User: A histidine stands out from one helix of the site I'm studying, on a Bacillus protein containing a glycosyl transferase family 28 C-terminal domain. The binder is a 63-residue minibinder.

Target: MIFVTVGTQRFPFDRLIRTLDELVCKKSITESIFAQIGYSNYEPAYFKAKKLLTPEEFLEYMDCASVVITHGGTSSIIHALKRRKKVLVVPRRKKYKEHIDDHQVEIAQMFYESGMIEVVDDILYLEDVVEKVKQTEYKVYVENESRLINDLASYLKQI

Starting binder: MMRKLTQIETLQLIDAAYAYQMRKQDELEKADPSVEPTEELYIELFEEGLKLVRERIKELLSQ

The predicted pose of the binder on its target:
Amino acid sequence: MIFVTVGTQRFPFDRLIRTLDELVCKKSITESIFAQIGYSNYEPAYFKAKKLLTPEEFLEYMDCASVVITHGGTSSIIHALKRRKKVLVVPRRKKYKEHIDDHQVEIAQMFYESGMIEVVDDILYLEDVVEKVKQTEYKVYVENESRLINDLASYLKQI
Amino acid sequence: MMRKLTQIETLQLIDAAYAYQMRKQDELEKADPSVEPTEELYIELFEEGLKLVRERIKELLSQ
């Protein structure tokens, strides 16, 4: 199963969701897909999708996945890497009105240069990279737990 | 103490500030439906999140 998650930012990510639907439609992707599509406007026809997930649902799909396709959110990437999943990142882009800046490109590049993930920026290559990610061995994510960062993230959720 | 943040830590804080911005935007719209989700408001709320992170770091380091 491929788990797709695009985060919860209030920007559509139709570029990714529509492309995945086309690939499933033409049988270029044969694995089942479940997608958390957030505020995307495109409704997929060929795989199951939900706008938002509970924390329990999110972790359950992460556990069930063999491949995780995600936007460039650090939380989604780290959750998948901790579970030893194959990870493909499609960063949200300002030029496509998917976010207010391109910071996710920097996130994706960092993990890619570390040898931990695959990255697709040009969506035309999604099909090829999905096949590559299944067959590539990646470096194991070694958790560098920062109590400071964890405390700050929790703090920001509560205020 | 202001040790150098790793690249991962810096990116995690940026994501956390965007999560804060999203939640505060939702709260503003819920409280006042006339609030418009402009890019300027999104940037203001993101920068508020970064300021709160900076202030919280100072607070934790003074303990």

How should I read comparisons between its variants?

Reply: Structures and binding outcomes alike are computed, not measured, and reflect how a predictive model judges each interface. Each variant is made from, and compared with, the best design so far, called the parent.

User: Is the Y18G variant a stronger binder?

Reply: No, it's predicted to be weaker, so the start remains the parent. Glycine removes an aromatic ring from the binder's first helix and may loosen the helix too. Neither design has a reliable placement on the target, so there are no contacts to compare.

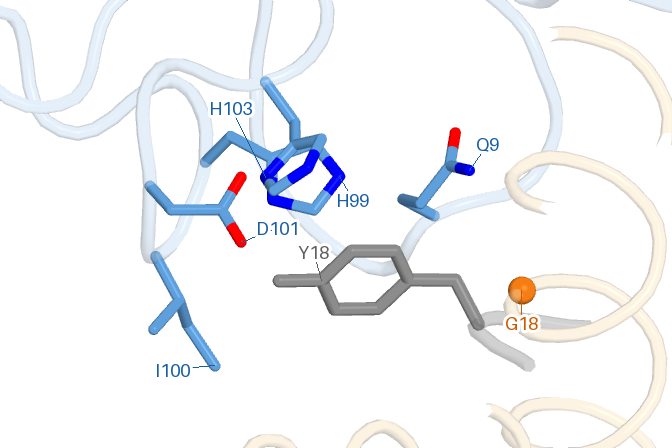
Y18G near target Q9, H99, D101 and H103, with the old side chain in gray, the new in orange and target residues in blue. In every panel, a dashed line is a polar contact in that particular model; some don't hold up in repeat predictions, and the text doesn't count them.

User: Might E9N+Y42L be expected to bind the target more poorly?

Reply: Yes, poorer binding is expected, and both changes are dropped. The binder's first helix loses a negative charge and its second an aromatic ring, but the pose is too uncertain to explain the result.

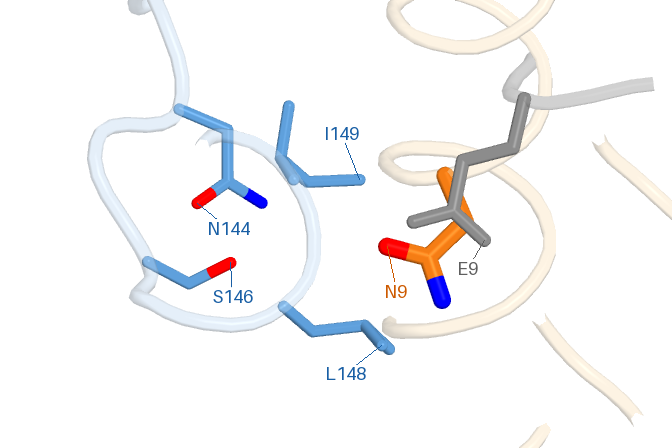
E9N beside target S146, L148 and I149.

User: Say whether E29K+L52T hurts or helps binding.

Reply: It hurts, in the prediction. A charge reverses on the first helix, and a leucine on the second becomes smaller and more polar. With no dependable pose, the cause stays open.

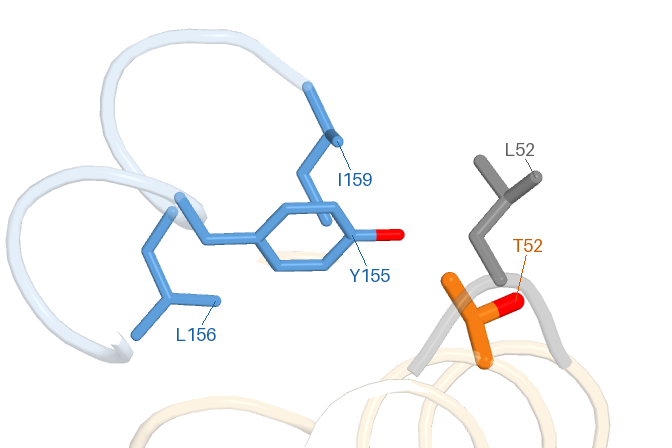
L52T beside target Y155, L156 and I159.

User: What's the binding verdict on L11F+M22D?

Reply: Indifferent: no real change is predicted, so the parent stays. Adding an aromatic ring and an acid to the first helix still leaves the binder without a settled position.

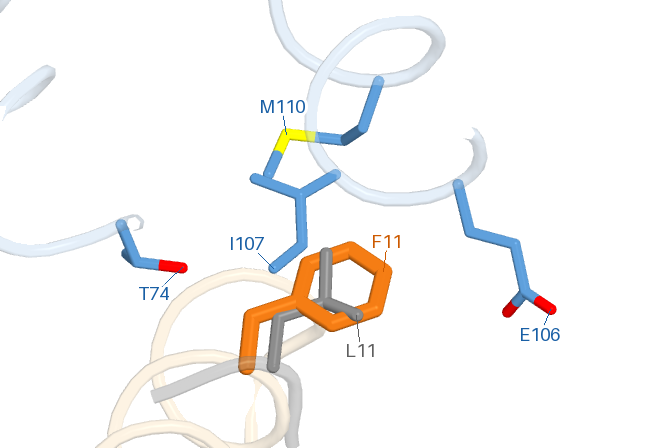
L11F near target T74, E106, I107 and M110.

User: Is L52A+R56L a stronger binder?

Reply: No, it's modelled as weaker. The second helix gives up nonpolar bulk at one position and a positive charge at the other, and there are no trustworthy contacts to interpret.

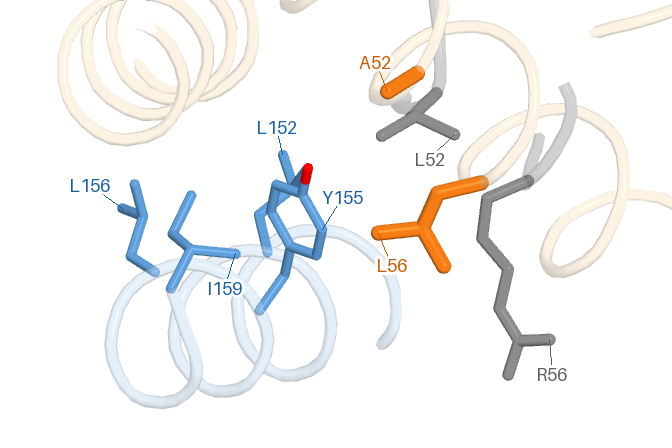
L52A and R56L near target L152, Y155, L156 and I159.

User: Might A19T+Y42H bind more poorly?

Reply: Yes, that is the expectation. Threonine generally suits a helix less well than alanine, and histidine offers a smaller, more polar ring than tyrosine. Either could matter, but the binder's placement remains unresolved.

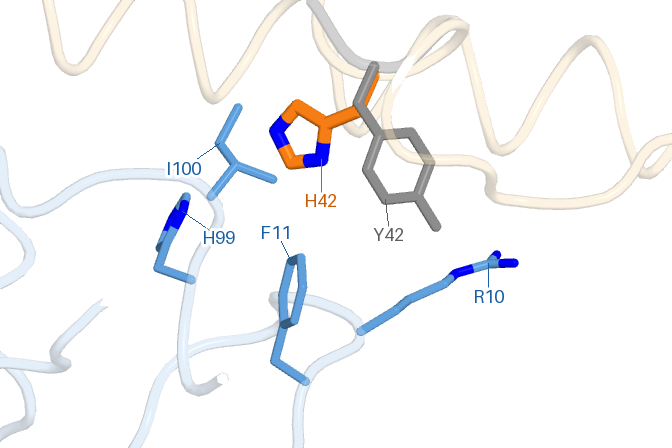
Y42H near target R10, F11, H99 and I100.

User: Does K24E+L52K hurt or help?

Reply: It hurts predicted binding, and the start is still the parent. The first helix has a charge reversed, while the second trades a hydrophobic side chain for a charged one. Again, no reliable pose shows why.

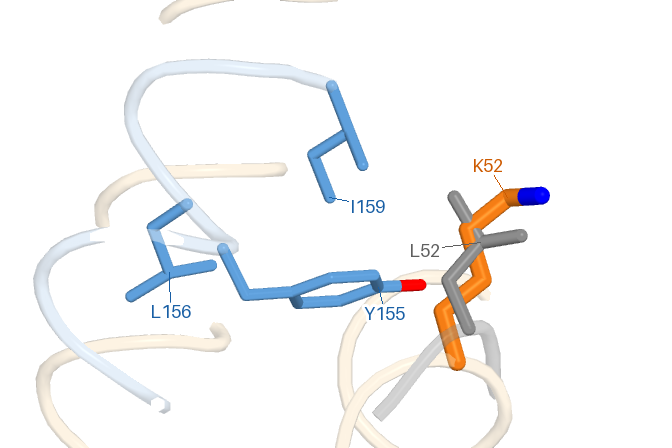
L52K beside target Y155, L156 and I159.

User: What's the verdict on L11W+A16L?

Reply: Favorable: much stronger predicted binding, and this becomes the parent. The binder now takes a well-defined position. On its first helix, W11 lies against target H103, E106, I107 and M110, while L16 meets target L152, A153 and L156. The larger side chains plausibly anchor it to two separate helical patches, though this variant cannot divide the credit.

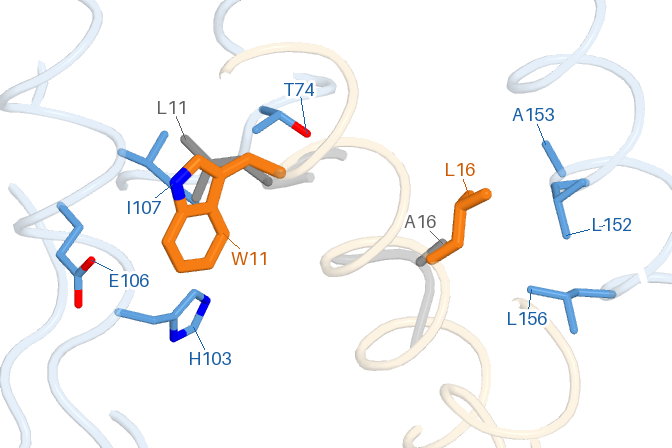
L11W and A16L with target H103, E106, I107, L152, A153 and L156.

User: Is L60V a stronger binder than that parent?

Reply: Yes, it's predicted to be stronger, and it is carried forward. On the second helix, the leucine rests against target D151, whereas the valine meets target L148. A nonpolar partner probably suits this position better than an acid does. Binder E9 also picks up contact with target I149.

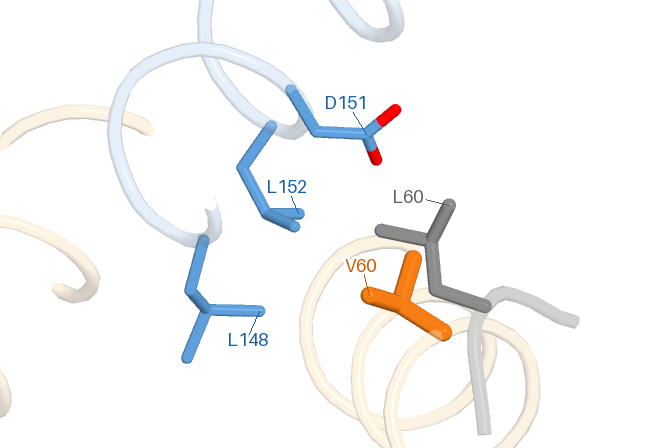
L60V near target L148, D151 and L152.

User: Might W11D be expected to bind more poorly?

Reply: Yes, far poorer binding is expected. The tryptophan's packing against target H103, E106, I107 and M110 goes, and the binder no longer docks convincingly. A short acid presumably cannot cover that surface and may be repelled by target E106.

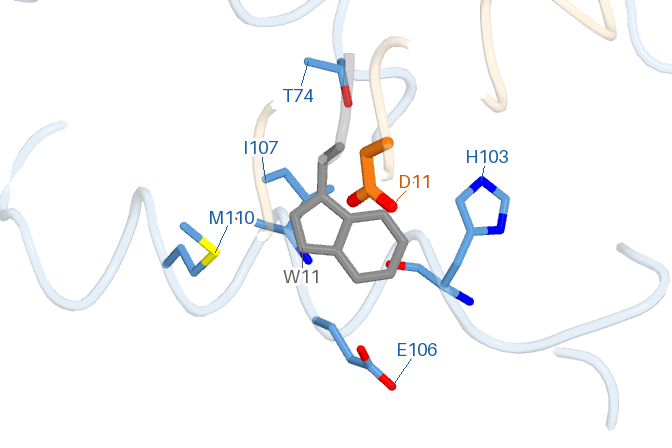
W11D facing target H103, E106, I107 and M110.

User: Say whether L13F hurts or helps.

Reply: Neither, by the prediction, so the parent keeps its leucine. That first-helix residue touches target I149 and L152, and phenylalanine reaches L148 as well. The second helix gains contacts, but binder E9 loses target I149 and binder M22 loses target Q9, so gains and losses may cancel.

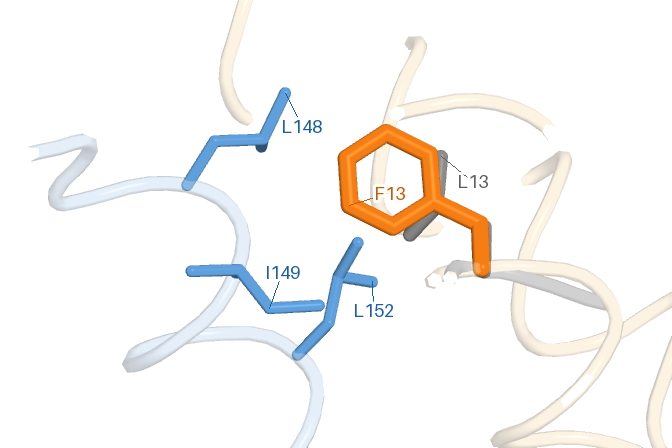
L13F beside target L148, I149 and L152.

User: What's the binding verdict on L13Q+R23G?

Reply: Unfavorable: much weaker computed binding. Binder Q13 only grazes target I149, where leucine meets both I149 and L152. Binder R23 hydrogen-bonds to the backbone of target L156 and I159 and leans on K157, while glycine holds no lasting contact. Binder Y18 also loses its hydrogen bond to target H103. Losing the arginine's bonds and adding a flexible glycine to the helix are plausible causes, but neither change is tested alone.

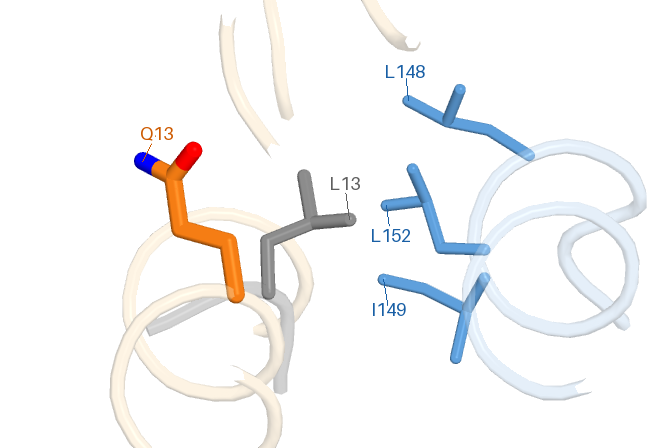
L13Q beside target L148, I149 and L152.

User: Is W11F+M22D a stronger binder?

Reply: No, it's predicted to be far weaker. Binder F11 keeps target E106, I107 and M110 but exchanges H103 for T74. Binder M22 lies against the target loop at T8 and Q9, whereas aspartate keeps only Q9, adding a hydrogen bond to it. Reduced coverage at either spot could contribute.

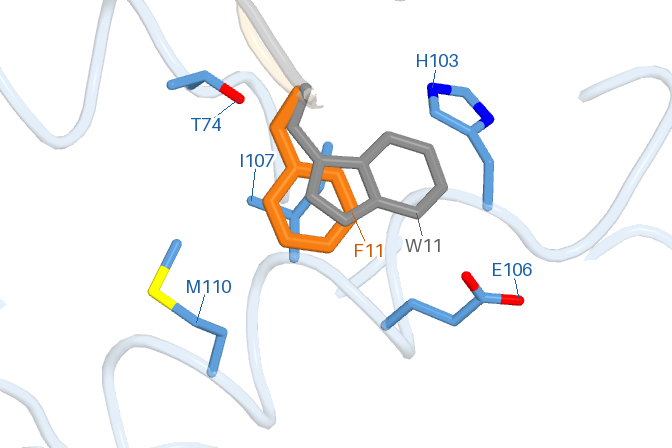
W11F among target T74, H103, E106, I107 and M110.

User: Might Q7M+R56L bind more poorly?

Reply: Yes, much poorer binding is expected. Binder position 7 touches target M110 either way. On the second helix, leucine preserves the arginine's packing against target L152 and Y155 but cannot form its salt bridge with D151. Binder L13 and V53 also lose target L152. The missing charge pair is a likely cause, although Q7M may share the blame.

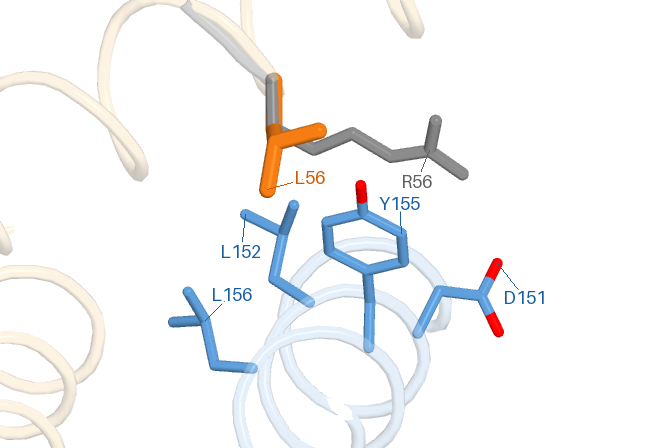
R56L near target D151, L152 and Y155.

User: Does W11F alone hurt or help?

Reply: It hurts predicted binding badly, even without M22D. The smaller ring again gives up target H103 for T74, while binder I8 loses target F111 and binder E39 loses target I100. Being aromatic seems insufficient here: the patch apparently needs the breadth of tryptophan's double ring.

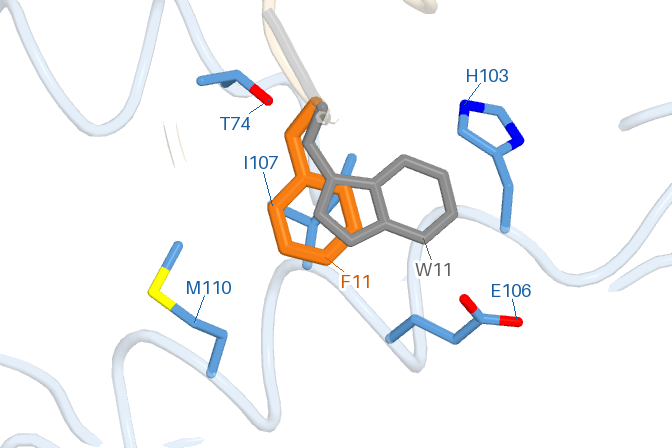
W11F with target T74, H103, E106, I107 and M110.

User: What's the verdict on E9S+L52E?

Reply: Unfavorable: far weaker modelled binding. Binder E9 hydrogen-bonds to target S146 and touches I149, while serine meets only target E145. Binder position 52 still contacts target I159, but now sets a charge against that nonpolar side chain. Binder Y18 also loses its hydrogen bonds to target Q9 and H103. Either change could be responsible.

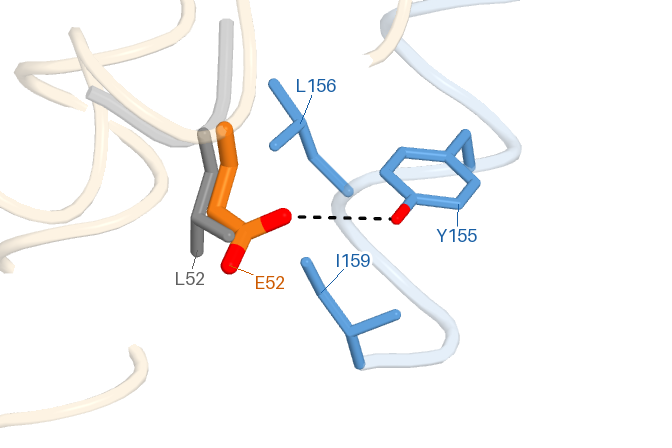
L52E beside target Y155, L156 and I159.

User: Is L13A+L52I a stronger binder?

Reply: Yes, stronger in the prediction, and it becomes the parent. Alanine only brushes target I149 and L152, which leucine packs against, while binder I52 keeps target I159 and adds Y155. Binder L5, E9 and Q12 gain packing with target L148, S146 and T74, respectively. Less bulk at 13 may let the first helix settle, and isoleucine may fit its patch better, but the credit belongs to the pair.

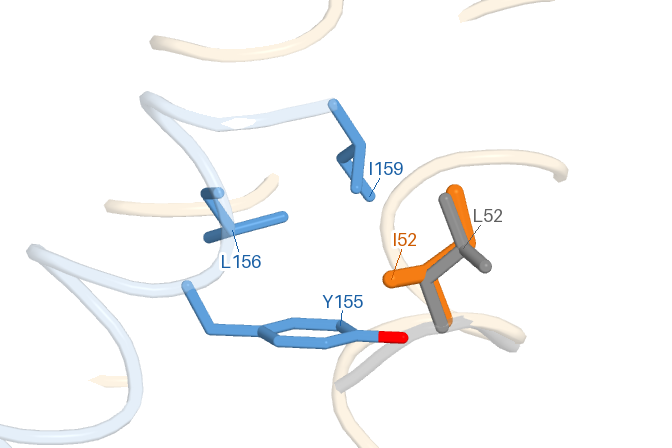
L52I beside target Y155, L156 and I159.

User: Might W11S+E29N be expected to bind more poorly?

Reply: Yes, far poorer binding is expected. Serine touches only target T74, abandoning the tryptophan's whole patch. Further along the first helix, asparagine cannot keep binder E29's salt bridge with target R10. Both losses plausibly matter, and a new hydrogen bond from binder D15 to the backbone of target S75 does not make up for them.

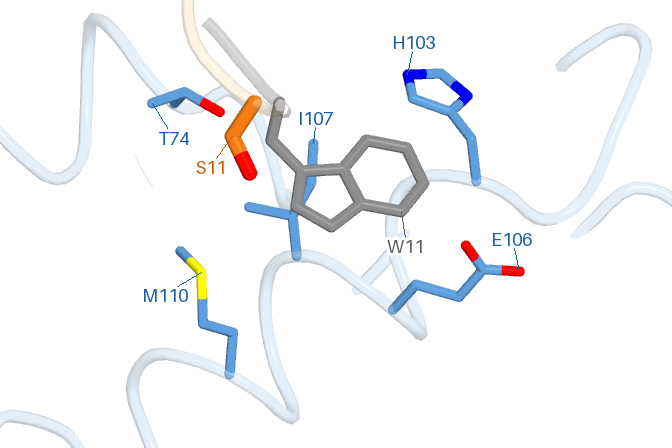
W11S near target T74, H103, I107 and M110.

User: Say whether W11Q hurts or helps.

Reply: It hurts, with a large predicted loss, so the parent stays. Glutamine reaches target I107 and M110 but not H103 or E106. Binder Q7, I8 and Q12 also lose target M110, F111 and T74, respectively, which suggests that the tryptophan helps seat its neighbors.

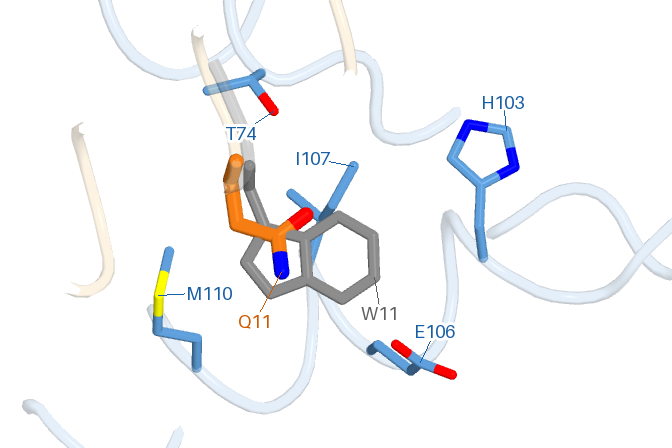
W11Q facing target H103, E106, I107 and M110.

User: Which design comes out best overall?

Reply: The one carrying L11W+L13A+A16L+L52I+L60V. It has a confidently modelled interface and is predicted to bind far better than the start.

Its sequence: MMRKLTQIETWQAIDLAYAYQMRKQDELEKADPSVEPTEELYIELFEEGLKIVRERIKEVLSQ

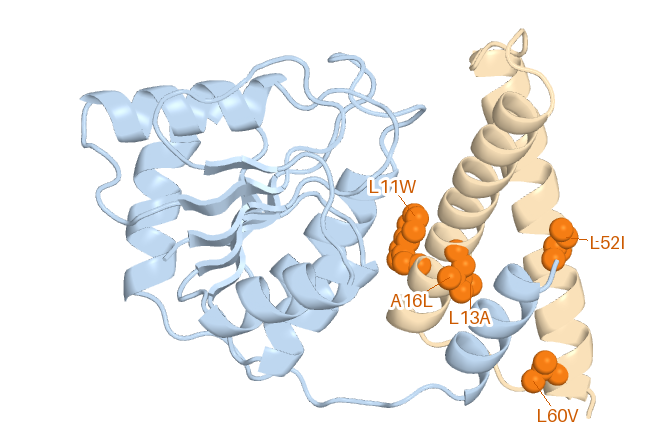
The whole final complex, with the target in pale blue, the binder in pale orange and side chains that differ from the start as orange spheres.

User: What does this target want from a binder?

Reply: The predictions most clearly favor tryptophan at binder position 11, spanning target H103, E106, I107 and M110. They also favor nonpolar side chains along the target stretch from L148 to I159: leucine at binder 16, isoleucine at 52 and valine at 60, with alanine sufficient at 13. Of those four, only the valine is tested alone.

Polar contacts surround this packing. Binder R56 pairs with target D151, binder E29 with target R10, and binder R23 bonds to the backbone of target L156 and I159. Binder E9 hydrogen-bonds to target S146, binder Y18 to target Q9, D101 and H103, and binder Y42 to target Q9. Support for most of these comes from paired changes, so it is less certain.

The predictions argue against shrinking position 11, even to phenylalanine, and against glycine at 18. More tentatively, they disfavor glycine at 23, a polar or charged side chain at 52, and removing the charges that form salt bridges.